# Editing a minibinder against a peptidoglycan endopeptidase

The target was a peptidoglycan endopeptidase from Pseudomonadaceae, possibly a single domain of the enzyme.

Target sequence: MIDRAMNALGTPYRWGGSSPRHGFDCSGLVQYAFKTQDDLELPRTSRALSRVDAPSVKRSELQPGDLLFFRIRSRSVDHVAIYIGEGRFIHAPRRGTTVRIDRLNDAYWQRHFQLAKRVVSEA

Starting minibinder, 69 residues: REEYGETFDAEILKDFLEFLADMAKHKSKEEVLAFIDKLFNEKIKDAGSEEYLNQLLEGHVKSREFVNQ

The predicted pose of the binder on its target:
Amino acid sequence: MIDRAMNALGTPYRWGGSSPRHGFDCSGLVQYAFKTQDDLELPRTSRALSRVDAPSVKRSELQPGDLLFFRIRSRSVDHVAIYIGEGRFIHAPRRGTTVRIDRLNDAYWQRHFQLAKRVVSEA
Amino acid sequence: REEYGETFDAEILKDFLEFLADMAKHKSKEEVLAFIDKLFNEKIKDAGSEEYLNQLLEGHVKSREFVNQ
Repeated sequence: MIDRAMNALGTPYRWGGSSPRHGFDCSGLVQYAFKTQDDLELPRTSRALSRVDAPSVKRSELQPGDLLFFRIRSRSVDHVAIYIGEGRFIHAPRRGTTVRIDRLNDAYWQRHFQLAKRVVSEA
Repeated sequence: REEYGETFDAEILKDFLEFLADMAKHKSKEEVLAFIDKLFNEKIKDAGSEEYLNQLLEGHVKSREFVNQ
């Protein structure tokens, strides 16, 4: 899944999009990246993704492929990203941007961070 | 200036209608309407604020009207 997400770098943000041809919104990128995971059916929205029956992950234990959830404008989760290691994550941030890499130590993202989940086992 | 997080304002609606127009070059009207209905229903179900919910409800109607004209 990390390779698919990385290949999406530079693709324009598109609300409702889940493909490189049309663009991605935040959860649409997750759908695309994880499409090759057999037996894994992920919900379409960031809020639903944050509620999946999967282990929560401590920030100190993040590994590539973990989902990071943020609360920016709503009372609950409204943004999701894919952790890619070394304090970095890939996401489709908002209209007017492209799929890009940001850092969890950036004050903005750190302030809005809510939780992380591991939806695929690395065992 | 737009912020991150859940929003479906007039700018996003305009972008989405352009997306639908592009999709319609390769898909039937019925296929595009089904895509609209599935997508908006998923987003509406989990909308995290009343403002976003209202934007989505209006956007759903306008998107269907755009395709049906």

The site lay mostly on loops, with target W15 among a spread of arginines, including R14, R21, R44, R47 and R95. The binder met it with an N-terminal loop and three helices. All structures were generated by a model, and all effects on binding were computed from them rather than measured.

## Helix 1 and the N-terminal loop

The first mutant, H26R in helix 1, was expected to reduce affinity relative to the starting design. Binder H26 had hydrogen-bonded to target R21. The arginine still lay against R21 but brought a positive charge close to it, and binder D22 lost its salt bridge to the same residue. Repulsion was the likely cause.

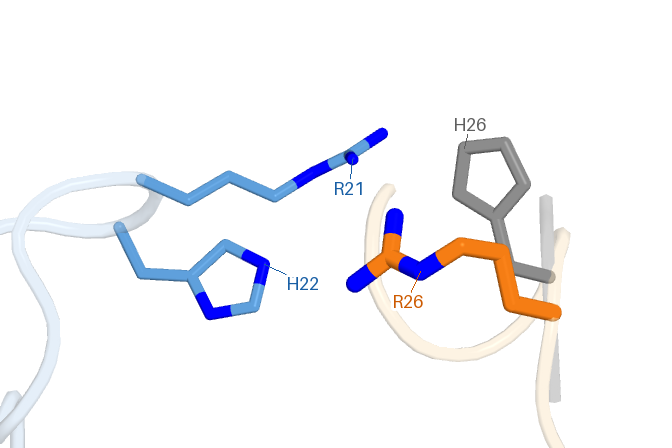
H26R beside target R21 and H22, with the old side chain in gray, the new one in orange and target residues in blue. In every panel, a dashed line is a polar contact in that particular model; the discussion ignores those that don't recur across predictions.

The loop edit E6G left predicted binding about the same and was not kept. Binder E6 had formed a salt bridge with target R47 and a backbone hydrogen bond with D78, while resting near that aspartate's like charge. The binder shifted pose, and glycine only grazed target G10 and P12. Losing an attraction and a repulsion together may have evened out, though the shift made this uncertain.

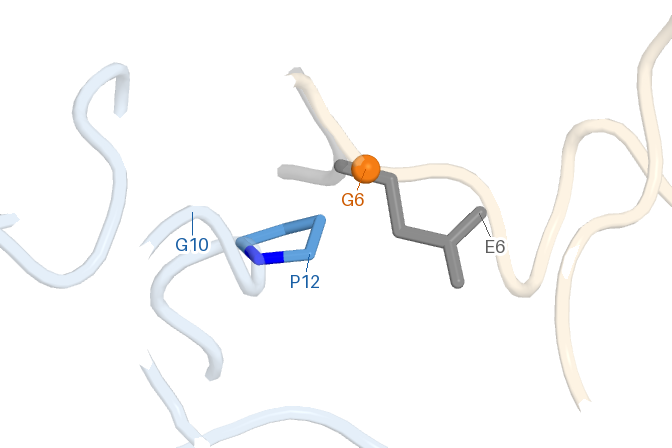
E6G near target G10 and P12, with the old binder overlaid on the new pose.

With F8E, in the same loop, predicted binding was far weaker. The binder's phenylalanine had rested against target W15, and the mutant could not be placed reliably. A carboxylate was probably a poor substitute for an aromatic ring beside the largely nonpolar indole.

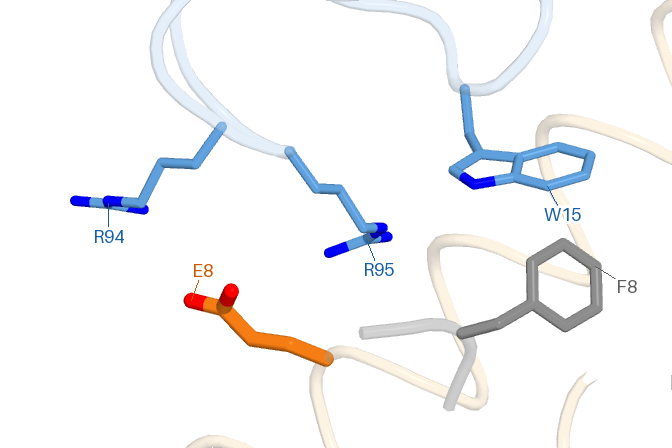
F8E overlaid on the earlier pose, with target W15, R94 and R95.

E2D, near the start of the loop, was computed to be highly unfavorable. Binder E2 had lain along target R95 and formed a salt bridge with it, whereas the aspartate mutant had no dependable binding mode. The edit kept the charge and removed just one methylene, and the contacts did not explain so large an effect.

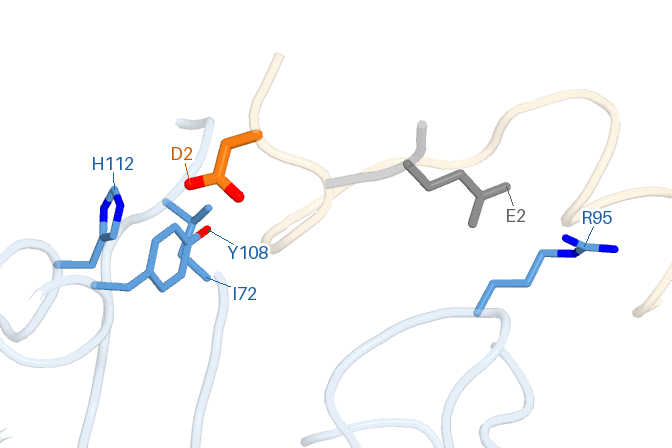
E2D overlaid on the earlier pose, with target I72, R95, Y108 and H112.

## The helices around target W15

K43R in helix 2 was expected to reduce affinity sharply. Binder K43 had lain against target W15 and paired with D25, close to the like charge of R44. No convincing complex emerged with arginine. Its broader charged group may not have fitted a space bounded by a tryptophan and another arginine.

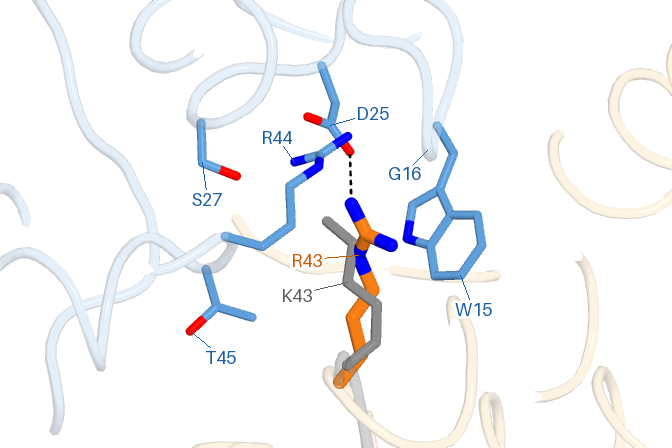
K43R among target W15, G16, D25, S27, R44 and T45.

F19M in helix 1 made predicted binding far stronger, and this mutant became the best design so far. Methionine touched target R14 and H22, as phenylalanine had. Elsewhere, binder D22 gained a hydrogen bond to target H22, binder M23 came against H22, and binder L39 reached target R44. A flexible side chain in place of a rigid ring plausibly let these neighbors settle closer.

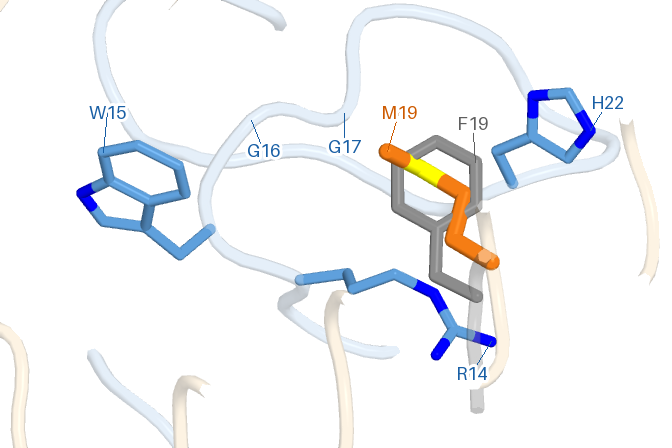
F19M with target R14, W15, G16, G17 and H22.

On the F19M background, D15G in helix 1 was computed to be very unfavorable. Binder D15 had linked two target loops through a backbone hydrogen bond with R14 and a salt bridge with R95. The mutant's placement was uncertain. Glycine removed the charge and tends to destabilize helices, and either could have contributed.

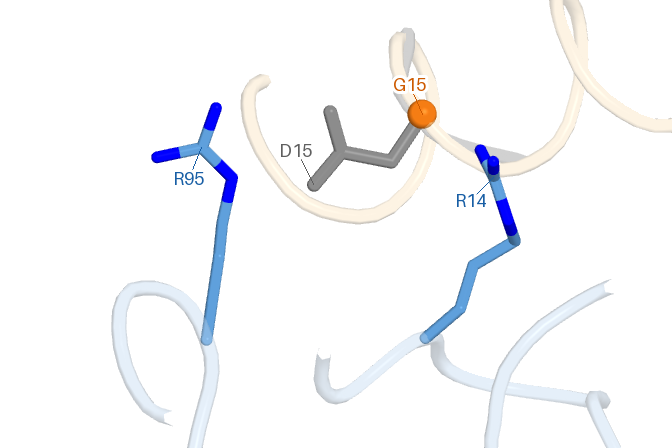
D15G overlaid on the earlier pose, with target R14 and R95.

Predicted binding was much weaker with L39Y in helix 2. Binder L39 had fitted against target W15, G16 and R44, but the tyrosine mutant found no well-defined position. The larger, rigid ring probably crowded this spot.

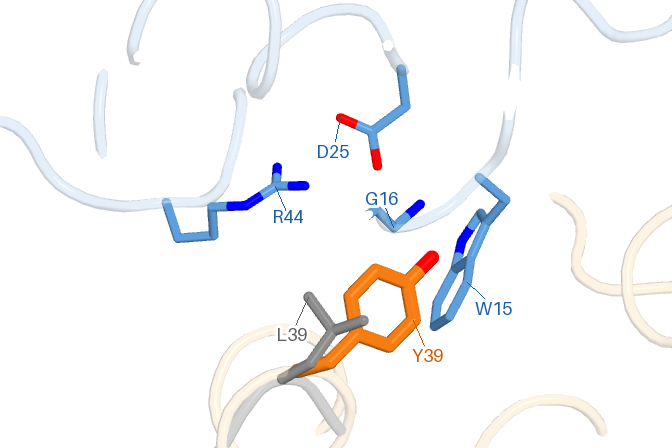
L39Y overlaid on the earlier pose, with target W15, G16, D25 and R44.

Y52F in helix 3 was computed to be roughly neutral and was not carried forward. Removing the hydroxyl cost a hydrogen bond to target W15 and left no persistent contact at this position. Binder E6 stopped packing against target D78 and instead touched and hydrogen-bonded to W15, while binder G5 gained a backbone hydrogen bond with target R73. These loop contacts may have compensated.

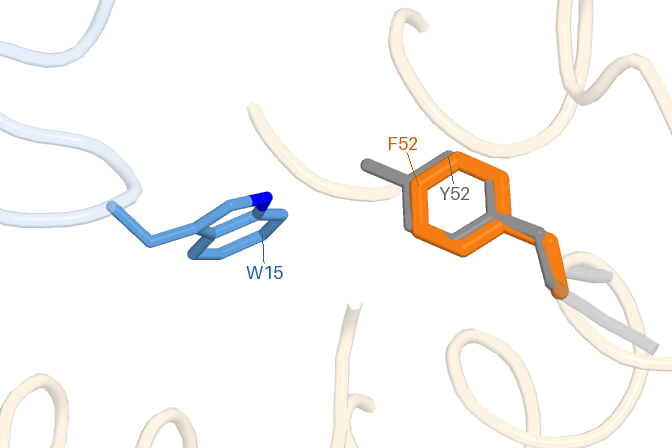
Y52F beside target W15.

The charge reversal E42K in helix 2 was expected to reduce affinity greatly. Binder E42 had rested against target R44, and with lysine no trustworthy pose was found. An added positive charge was probably repelled by this arginine-rich surface.

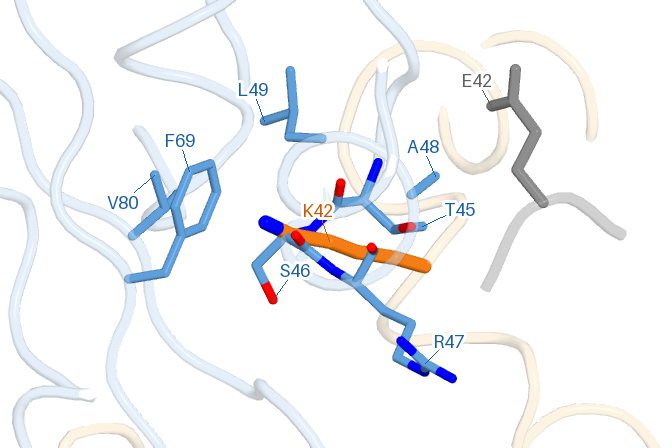
E42K overlaid on the earlier pose, with target residues including T45, S46, R47 and A48.

F40L, also in helix 2, made little difference to predicted binding, so F40 stayed. Leucine preserved the contact with target W15, suggesting that an aliphatic side chain could serve as well as a ring here. In the loop, binder T7 came against target R73, and binder E6 lost its packing with target D78.

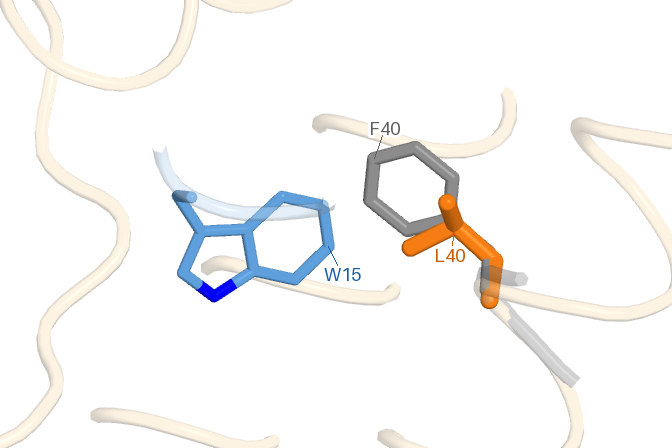
F40L beside target W15.

Farther along helix 2, D46S was computed to be strongly unfavorable. Binder D46 had hydrogen-bonded to target T45 and lain against T45 and R47. Serine held no lasting contact, and the binder sat differently on the target. The aspartate's reach and negative charge may both have helped anchor this part of the helix.

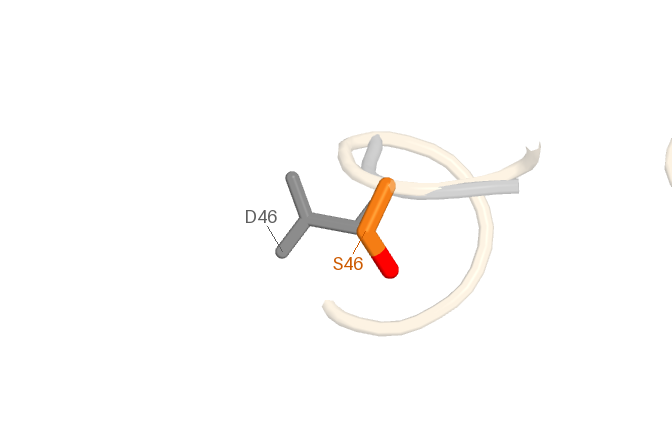
D46S with the old binder overlaid on the new pose and no target residue near enough to draw.

## Contacts with target R94, R95 and the W15 loop

The loop edit E2P was expected to enhance affinity, and it joined F19M in the best design so far. By this stage binder E2 no longer paired with target R95 and only brushed R94, whereas proline packed against R94. Proline may also have steadied the loop. Taken with E2D, this suggested that local shape mattered more here than negative charge.

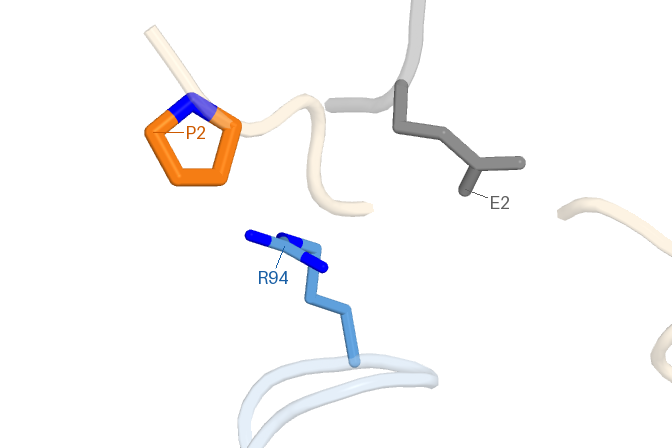
E2P beside target R94, with the old binder overlaid on the new pose.

With L39M in helix 2, predicted binding was essentially unchanged, and leucine was retained. Methionine met the same target residues, W15, G16 and R44, consistent with a flexible nonpolar side chain of similar size filling the same space.

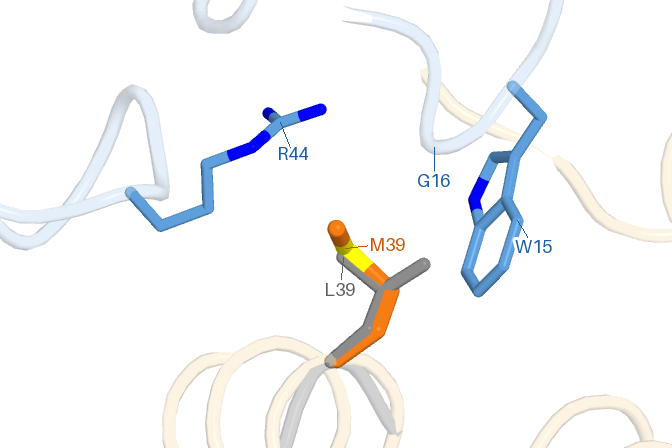
L39M with target W15, G16 and R44.

At the same position, L39V gave weaker predicted binding than the best design so far. Valine still touched target W15 but no longer reached G16 or R44, and binder D15 lost its backbone hydrogen bond with target R14. The series suggested a size window, with valine too short, tyrosine too bulky, and leucine and methionine both fitting.

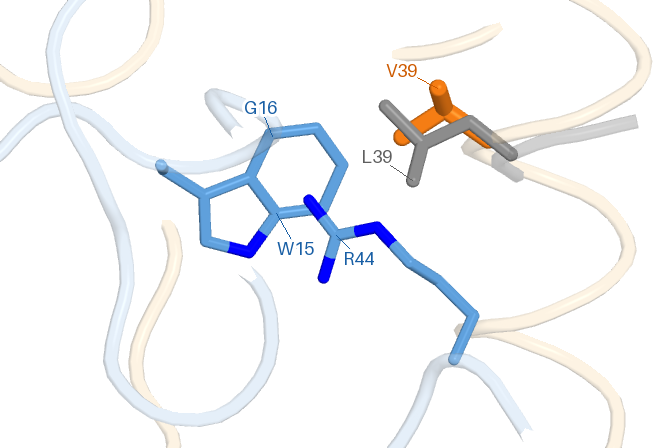
L39V with target W15, G16 and R44.

I12N in helix 1 was computed to be favorable and was kept. Asparagine lay against target W15 and R95, as isoleucine had, so the contact changes were elsewhere. Binder E3 and G5 gained backbone hydrogen bonds with target R73, and binder Y4 packed against target R100. Binder E6 lost its salt bridge with target R47 and its packing with D78, and binder G48 lost a backbone hydrogen bond with target S74. The smaller, polar residue may have helped indirectly by letting the N-terminal loop resettle.

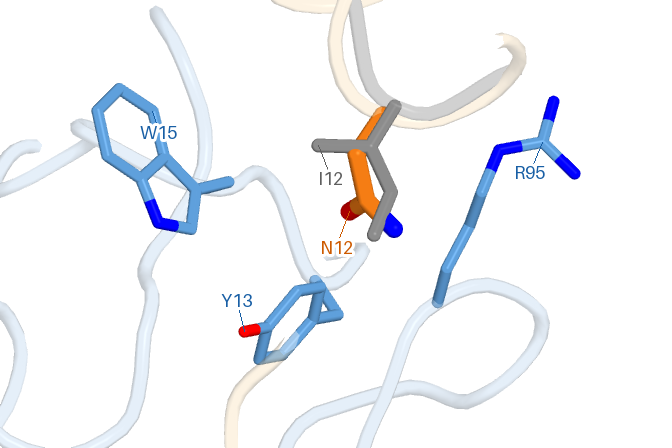
I12N with target Y13, W15 and R95.

## The whole interface

The best design overall carried E2P, I12N and F19M. Its predicted binding was far stronger than that of the starting design, and its interface was modelled with confidence.

Final sequence: RPEYGETFDAENLKDFLEMLADMAKHKSKEEVLAFIDKLFNEKIKDAGSEEYLNQLLEGHVKSREFVNQ

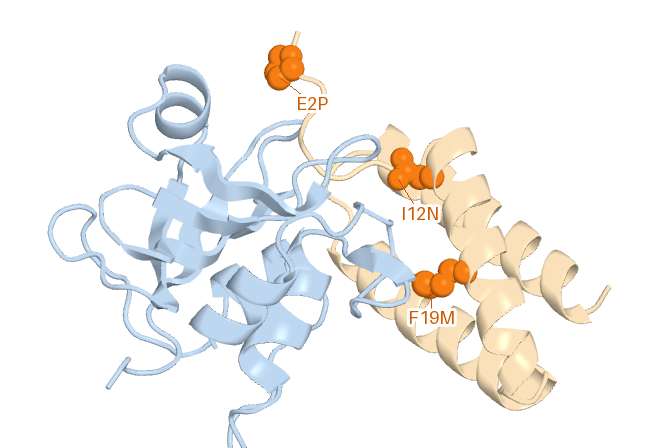
The final complex, with the target in pale blue, the binder in pale orange and side chains that differ from the start as orange spheres.

The predictions favored a largely nonpolar cradle for target W15, including binder F8, F16, L39, F40 and L56. Position 39 suited leucine or methionine, position 40 accepted phenylalanine or leucine, and the hydroxyl of Y52 was dispensable. At binder position 43, between target W15 and D25, lysine was much preferred to arginine.

Around that cradle, they favored acidic side chains facing the target's arginines: binder D15 at R95, E42 at R44, and D46 at R47 and R51. Binder E11 and D22 also formed salt bridges, and Y4 nestled by target I72, P93, Y108 and W109, though none of these was edited. The binder did best with flexible methionine at 19, asparagine at 12 and proline at 2, although the proline's contact with target R94 did not persist in the final model.

The predictions argued against new positive charge near target R21 or R44, an acid at binder position 8, aspartate at 2, valine or tyrosine at 39, and trimming D15 or D46 to a small neutral residue.